Biochemist: The target is baseplate assembly protein W: MSGRGNTTTEPTNGVNMLGMDRNTGKPLSGVDHICQSIVDILTTPLGTRVMLPEYGSKLFDLVDNPTDPSLAMRIMMESAGAIARWEPRVRIDRINVLAVDIGKITILIIATDIETQQRLEFNNMELIF

The starting design is a 66-residue minibinder: QDFEELEKEFENLIEAAQKGDNEKAEEIIEELIKKMEEISAKNPNFKWLYDEMIKFIKKIAKKIKQ

Folding the sequences together gives this model.
Amino acid sequence: MSGRGNTTTEPTNGVNMLGMDRNTGKPLSGVDHICQSIVDILTTPLGTRVMLPEYGSKLFDLVDNPTDPSLAMRIMMESAGAIARWEPRVRIDRINVLAVDIGKITILIIATDIETQQRLEFNNMELIF
Amino acid sequence: QDFEELEKEFENLIEAAQKGDNEKAEEIIEELIKKMEEISAKNPNFKWLYDEMIKFIKKIAKKIKQ
Repeated sequence: MSGRGNTTTEPTNGVNMLGMDRNTGKPLSGVDHICQSIVDILTTPLGTRVMLPEYGSKLFDLVDNPTDPSLAMRIMMESAGAIARWEPRVRIDRINVLAVDIGKITILIIATDIETQQRLEFNNMELIF
Repeated sequence: QDFEELEKEFENLIEAAQKGDNEKAEEIIEELIKKMEEISAKNPNFKWLYDEMIKFIKKIAKKIKQ
């Protein structure tokens, strides 16, 4: 499944596109690549890529204390900034923090594909740290 | 888009509010709102984010004034 060039975890392509934006009209493989890129950016701690130490985000440092009253705000800020720096194919229009658990952040992202102007919805993006 | 300065100011605000230093918290709130409105005008793609940040700060300001 992971060897097909798409980010889906399901073996059945086109039958049930779990976690995919079904309303964009963009080929699912293109949306999958953008989704994969966003997840990779957000779950990669800074300094992890030796040749590109600024790649990634600081979200890893934020997931350790759910009692911070500003936590959702910090997640939105860091996510928006990291995606803007490292995923040039989209503009972020909205981020909602749906849940923060130990080692996991769940977010909703609304974005626009800059080339096609298609709306992209990532309704339940799970970020595992 | 670099949010490091704003993140520090958010930390300072939360710390001041938690310690009950309302005068300092109100100072930081005023500076943050002014700064975010200026940055938002220059970065319309992030207006949604600055609106959310201002909304959050205003909730803190409301609690301080009770």

Where do they meet?

Structural biologist: Every structure and binding outcome here is computed, not measured. The binder's first and third helices cover a target helix bearing Met73, Met76 and Met77, using Phe3, Phe10, Leu49, Met53 and Phe56. Binder Glu11 forms a salt bridge with target Arg74. Binder Trp48 lies against target Ala80 and the strand from Ile92 to Ile95, hydrogen-bonding to the Ile92 backbone.

Biochemist: The first candidate changes the binder by p.Glu4Val, p.Glu11Val and p.Phe56Met. What happens?

Structural biologist: Glu4 grazes target Lys58, Glu11 pairs with Arg74, and Phe56 covers Pro69, Ser70 and Met73. The set is predicted to impair binding. Val4 has no lasting contact, Val11 cedes its salt bridge to binder Glu7, and Met56 rests on target Ala72 and Met73. Lost packing, including some on Met77, may contribute.

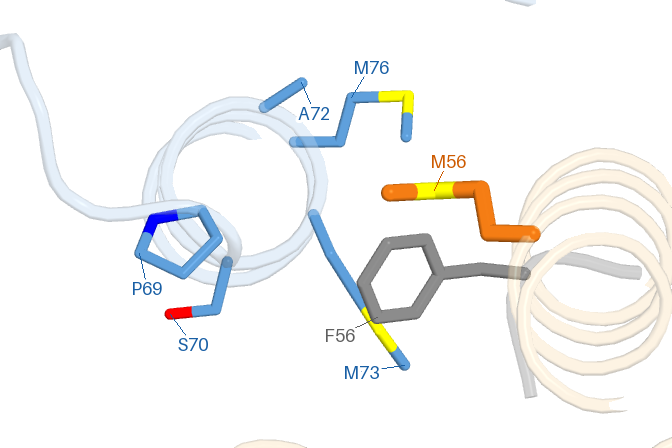
p.Phe56Met near target Pro69, Ala72 and Met73, with the old side chain gray, the new one orange and target residues blue. These views use one predicted model apiece and draw its polar contacts as dashes; some don't hold up in repeat predictions, and the text doesn't count them.

Biochemist: What about p.Ile14Val, p.Leu49Ile and p.Phe56His?

Structural biologist: Ile14 brushes target Pro69 and Ser70, which Phe56 also touches, and Leu49 sits on Met76 and Met77. The calculation disfavors this candidate. Val14 only skims Ser70, Ile49 keeps both methionines, and His56 hydrogen-bonds to Ser70 but leaves Pro69. The new bond may not repay the altered packing.

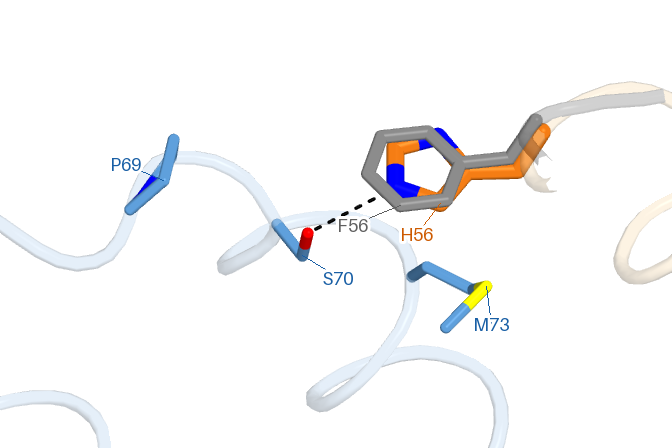
p.Phe56His beside target Pro69, Ser70 and Met73.

Biochemist: And p.Gln18Arg alone?

Structural biologist: Gln18, in the first helix, just reaches target Pro69. Predicted binding is essentially unchanged, so the start remains the working design. Arg18 finds no steady partner, suggesting a peripheral position.

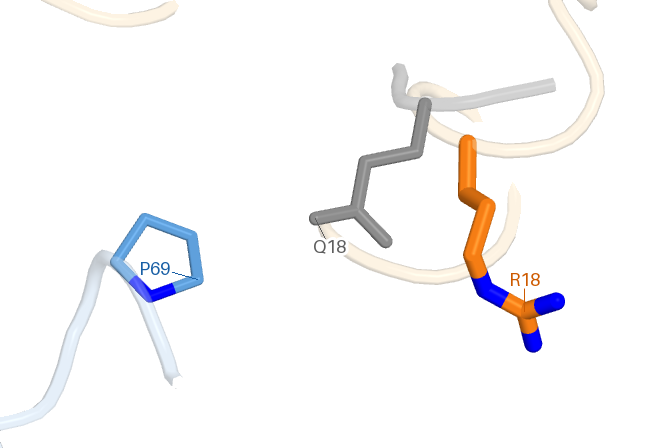
p.Gln18Arg with target Pro69.

Biochemist: How does p.Phe3His fare?

Structural biologist: Phe3 rests on target Met77 and Gly81. The mutation is predicted to weaken binding. Histidine only grazes both, so the smaller, more polar ring probably covers this patch less well here.

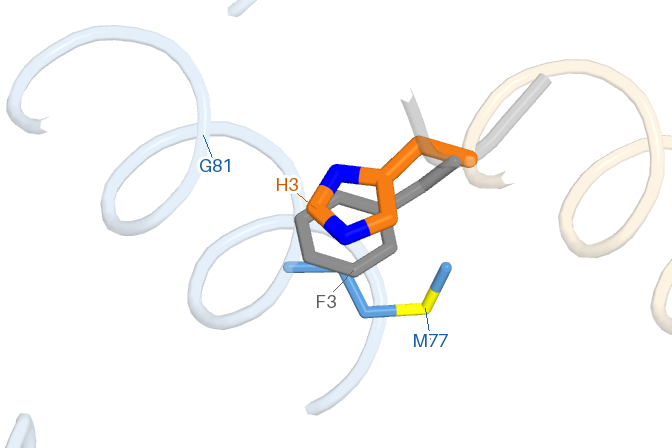
p.Phe3His beside target Met77 and Gly81.

Biochemist: What does p.Glu11Asp do?

Structural biologist: Glu11 pairs with target Arg74. Shortening it is predicted to improve binding, and this becomes the working design. Asp11 keeps the same salt bridge, so the contacts alone don't explain the gain. With one fewer methylene, it may give up less freedom on pairing.

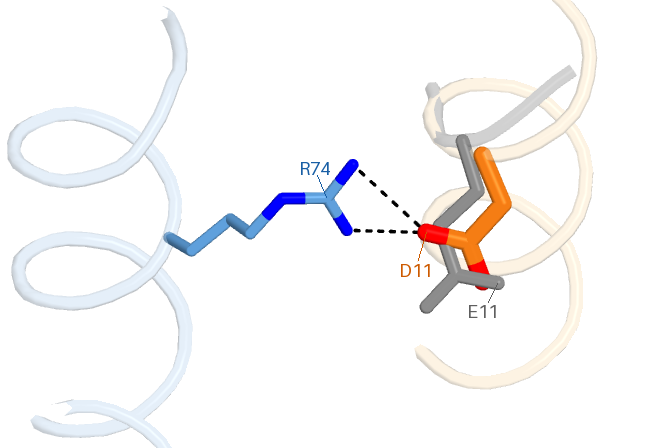
p.Glu11Asp with target Arg74.

Biochemist: On that background, what about p.Asn45Asp, p.Glu52Phe and p.Phe56Tyr?

Structural biologist: Loop residue Asn45 touches target Arg91; in the third helix, Glu52 meets target Met76, and Phe56 spans Pro69, Ser70 and Met73. The combination is disfavored by the calculation. Asp45 makes only glancing contact, Phe52 stays on Met76, and Tyr56 retains just Met73. Uncovering the target's Pro69 loop is one plausible cost.

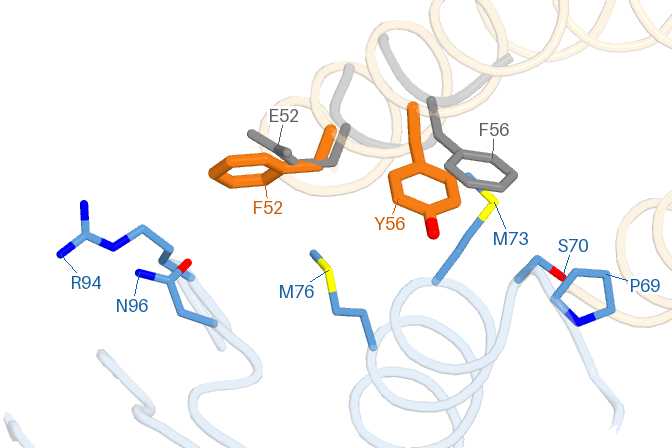
p.Phe56Tyr and p.Glu52Phe near target Pro69, Ser70, Met73 and Met76.

Biochemist: And p.Phe3Met, p.Glu7Tyr and p.Met53Phe?

Structural biologist: Phe3 touches target Met77 and Gly81, Glu7 lies near the like-charged Glu78, and Met53 contacts Met73 and Met77. These are predicted to impair binding. Tyr7 hydrogen-bonds to Glu78 and leans on Met77, but Met3 loses Gly81, Phe53 loses Met77, and binder Phe56 leaves Pro69. Those losses may outweigh the relief of repulsion.

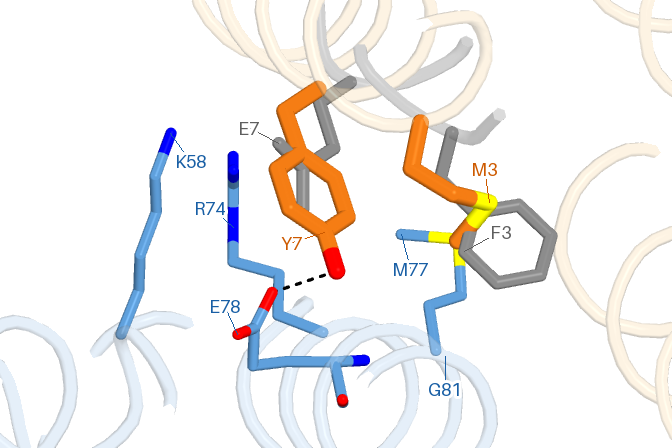
p.Glu7Tyr and p.Phe3Met near target Met77, Glu78 and Gly81.

Biochemist: What follows from p.Phe3Asp, p.Asp11Asn and p.Glu52Met?

Structural biologist: Phe3 covers target Met77 and Gly81, Asp11 pairs with Arg74, and Glu52 touches Met76. The calculation strongly disfavors the set. No reliable bound arrangement emerges, so new contacts are unknown. Placing a charge by a hydrophobic patch and neutralizing a salt-bridge partner could both hurt.

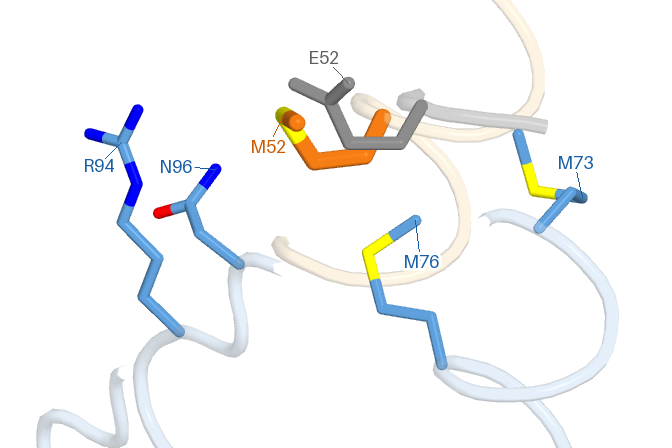
p.Glu52Met with target Met73, Met76, Arg94 and Asn96.

Biochemist: How about p.Ile14Arg, p.Phe46Val and p.Phe56Ser?

Structural biologist: Ile14 sits on target Pro69, loop residue Phe46 on Ala80, and Phe56 on Pro69, Ser70 and Met73. Together they are predicted to strengthen binding, and all three carry forward. Arg14 keeps Pro69 and adds a salt bridge to target Asp68, while Val46 and Ser56 largely withdraw. Binder Phe10 gains target Ser70 and Arg74, and binder Leu13 reaches Pro69. Arginine plausibly suits this loop, offering a long stem for packing and a charged tip, though this candidate doesn't isolate it.

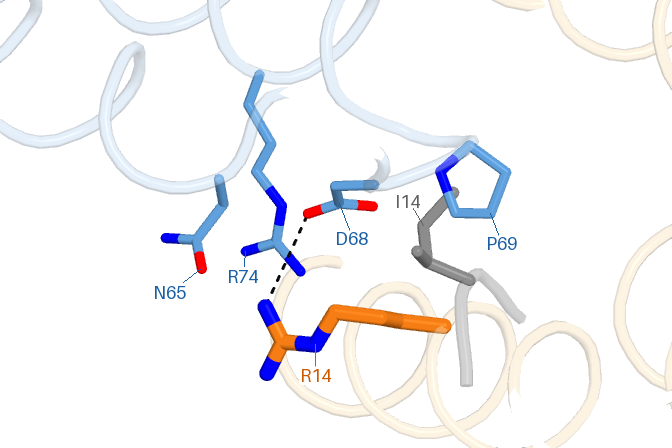
p.Ile14Arg near target Asp68, Pro69 and Arg74, with the old binder laid onto the new pose.

Biochemist: What about p.Leu6Val, p.Met36Ile and p.Glu52Asp?

Structural biologist: Leu6 brushes target Met77, Met36 in the second helix brushes Met73, and Glu52 now hydrogen-bonds to target Asn96. This is predicted to weaken binding greatly. The binder cannot be placed with confidence. Aspartate may fall short of Asn96, and beta-branched valine and isoleucine may unsettle the helices.

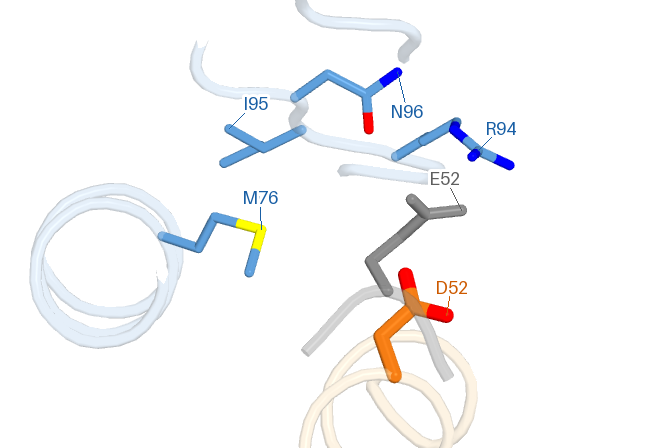
p.Glu52Asp with target Met76, Arg94, Ile95 and Asn96.

Biochemist: And p.Phe3His with p.Asn45Asp and p.Ile64Leu?

Structural biologist: Phe3 now touches only target Met77, while Asn45 and Ile64 have no steady target partner. The calculation favors this candidate, making it the working design. His3 holds Met77, and Asp45 and Leu64 stay off the interface. Binder Glu7 gains a salt bridge to target Arg74, and binder Met36 settles against Met73. Since histidine alone is disfavored in the starting design, the background or its companions probably matter; the local contacts don't say which.

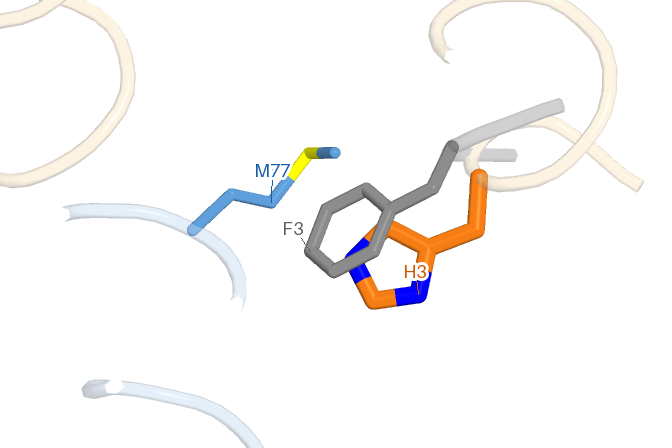
p.Phe3His beside target Met77.

Biochemist: What do p.Leu6Val, p.Met53Leu and p.Ser56Phe give?

Structural biologist: Leu6 grazes target Met77, Met53 meets all three methionines of the patch, and Ser56 skims Ala72, Met73 and Met76. They are predicted to impair binding severely. All three replacements pack against those partners, yet binder Glu7 loses Arg74 and Met77, and binder Met36 loses Met73. Filling space locally may disturb the fit elsewhere.

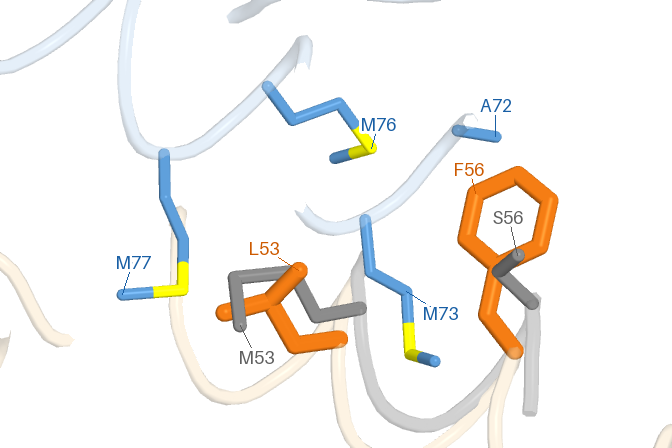
p.Met53Leu and p.Ser56Phe near target Ala72, Met73, Met76 and Met77.

Biochemist: How do p.Leu13Ile, p.Arg14Tyr and p.Met53Arg fare?

Structural biologist: Leu13 and Arg14 touch target Pro69, Arg14 pairs with Asp68, and Met53 sits among the methionines. The set is heavily disfavored by the calculation, with no trustworthy pose. Tyrosine cannot supply the salt bridge, and Arg53 would probably bury a charge in nonpolar surroundings.

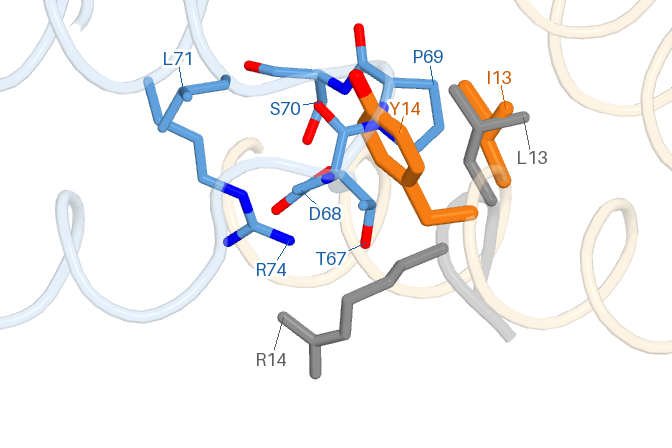
p.Arg14Tyr and p.Leu13Ile near target Asp68 and Pro69, with the variant laid onto the earlier design's pose.

Biochemist: And p.His3Tyr, p.Glu7Val and p.Arg14Met?

Structural biologist: His3 and Glu7 touch target Met77, Glu7 pairs with Arg74, and Arg14 with Asp68. These are predicted to weaken binding sharply. The docking is uncertain, but removing two salt-bridging charges is a reasonable suspect.

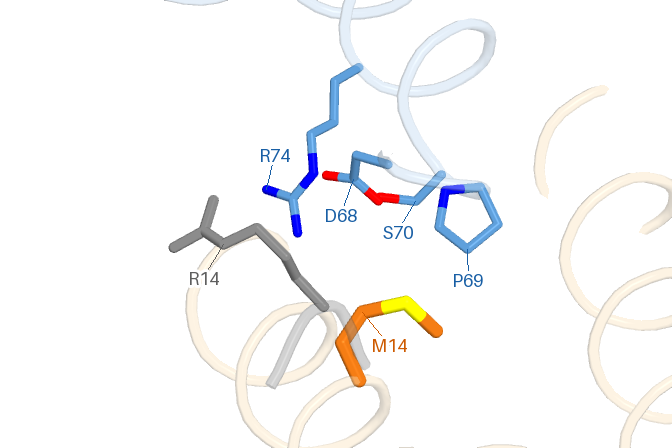
p.Arg14Met with target Asp68, Pro69, Ser70 and Arg74.

Biochemist: What about p.Phe10Tyr, p.Asp11Glu and p.Met53Glu?

Structural biologist: Phe10 spans target Ser70, Met73, Arg74 and Met77, Asp11 pairs with Arg74, and Met53 covers the methionines. The calculation strongly disfavors this candidate and settles on no dependable complex. Burying a hydroxyl and a carboxylate may be costly, and Glu11 also reverses an earlier favored mutation.

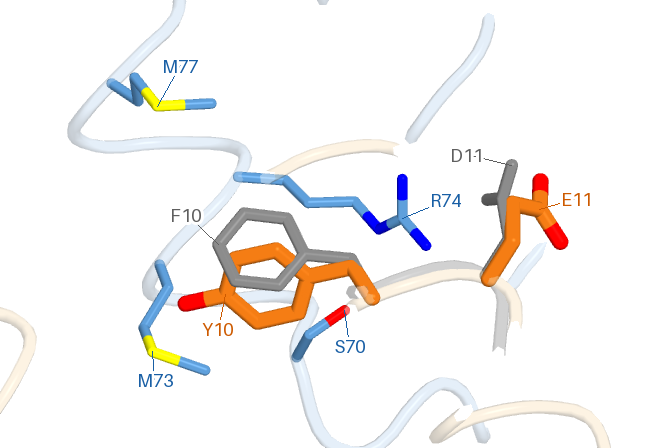
p.Phe10Tyr and p.Asp11Glu near target Met73, Arg74 and Met77, with the variant laid onto the earlier design's pose.

Biochemist: What does p.Arg14Ile do alone?

Structural biologist: Arg14 lies against target Asp68 and Pro69, pairing with the former despite the like-charged Arg74 nearby. The reversion is predicted to impair binding greatly. Ile14 only grazes the loop, and binder Phe10, Leu13 and Met36 lose target Ser70, Pro69 and Met73, respectively. This isolates Arg14's importance in the working design, where its salt bridge probably steadies neighboring contacts.

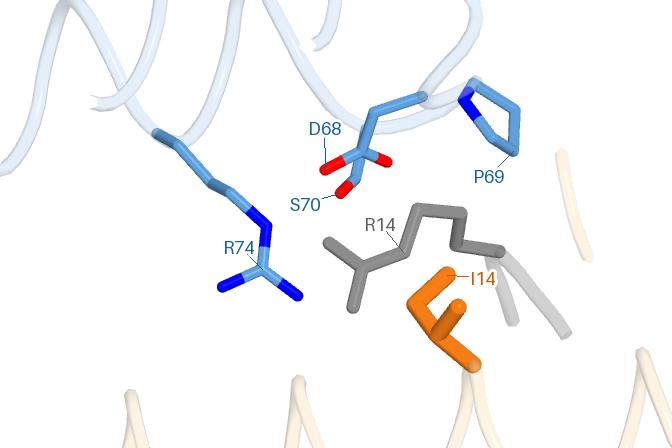
p.Arg14Ile beside target Asp68, Pro69, Ser70 and Arg74.

Biochemist: And p.Leu49Met?

Structural biologist: Leu49 nestles against target Met76, Met77 and Ala80. This single mutation is predicted to weaken binding by a wide margin. Met49 keeps the methionines but loses Ala80, while binder Glu7 leaves Met77 and binder Met36 leaves Met73. Leucine's branched shape seems to matter beyond its hydrophobicity.

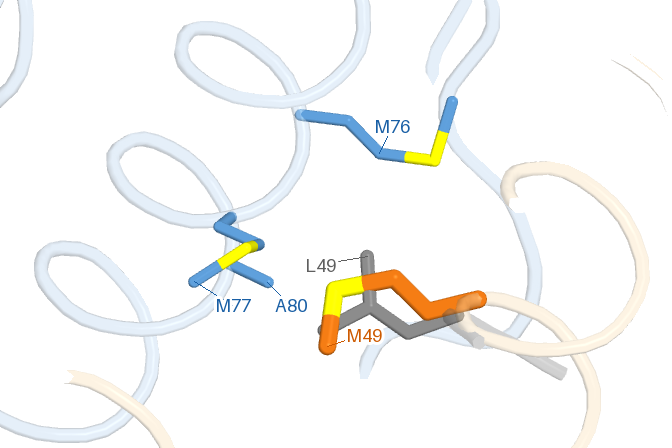
p.Leu49Met with target Met76, Met77 and Ala80.

Biochemist: How about p.Phe10Ser, p.Arg14Lys and p.Met53Leu?

Structural biologist: Phe10 and Met53 share target Met73 and Met77, and Arg14 holds Asp68 and Pro69. The combination is strongly disfavored by the calculation, leaving the binder's placement unresolved. Losing the aromatic ring could open a cavity, and lysine and leucine preserve charge or hydrophobicity but not shape. Their shares cannot be separated.

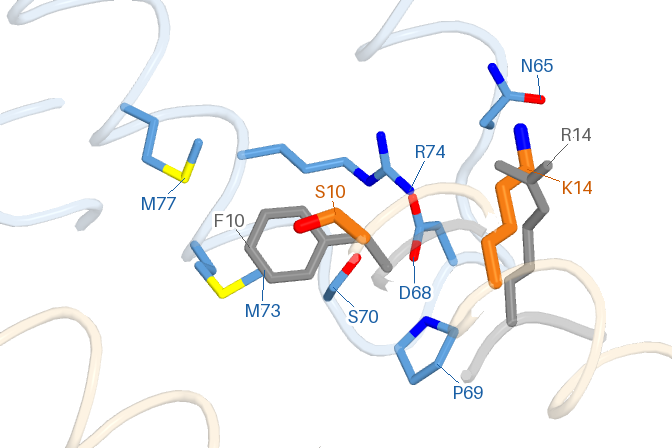
p.Phe10Ser and p.Arg14Lys near target Asp68, Pro69, Met73 and Met77.

Biochemist: What happens with p.Glu7Phe, p.Tyr50His and p.Ile57Ala?

Structural biologist: Glu7 pairs with target Arg74 and touches Met77, Tyr50 skims Met77, and Ile57 meets Met73. Predicted binding stays about level, so the working design stands. Phe7 lies against Arg74 and Met77, His50 has no steady contact, and Ala57 still reaches Met73. Aromatic packing may compensate for the lost salt bridge.

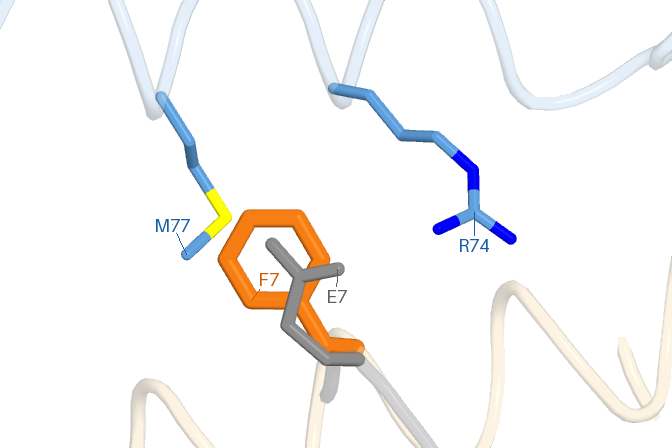
p.Glu7Phe beside target Arg74 and Met77.

Biochemist: Which design is best overall?

Structural biologist: The working design carrying p.Phe3His, p.Glu11Asp, p.Ile14Arg, p.Asn45Asp, p.Phe46Val, p.Phe56Ser and p.Ile64Leu. The calculation favors it far above the start and models its interface confidently.

Its sequence is: QDHEELEKEFDNLREAAQKGDNEKAEEIIEELIKKMEEISAKNPDVKWLYDEMIKSIKKIAKKLKQ

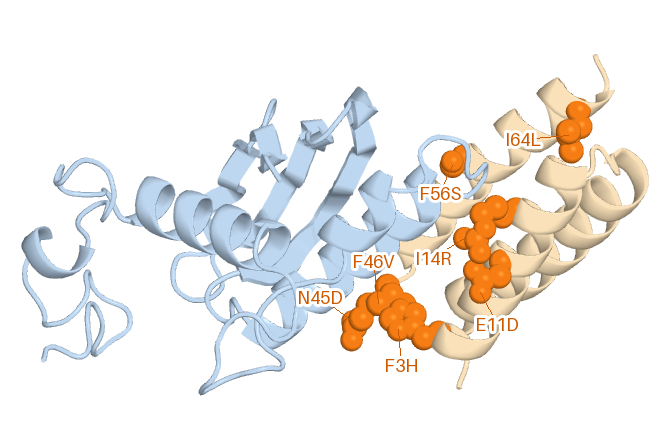
The whole final complex, with the target pale blue, the binder pale orange and side chains that differ from the start as orange spheres.

Biochemist: So what does this target want from a binder?

Structural biologist: The predictions favor closely fitted hydrophobic cover for target Met73, Met76 and Met77, supplied by the binder's aromatic Phe10, branched Leu49 and flexible Met53. Beside that patch they favor complementary charges: binder Arg14 for target Asp68, and the short acid Asp11 for target Arg74. Binder Leu13, Ala17 and Ile60 surround target Pro69. Along the target strand, binder Trp48 packs broadly and Glu52 hydrogen-bonds to Asn96, though no candidate isolates either contribution.

Binder positions 7 and 18 appear to allow some variety, while the preferred residues at 3 and 56 seem to depend on context. The predictions argue against isoleucine at 14 and methionine at 49 and, from combined mutations only, against charge at 53 or added polarity at 10. They give no reason to pursue an extra hydrogen bond or more bulk at the expense of neighboring contacts.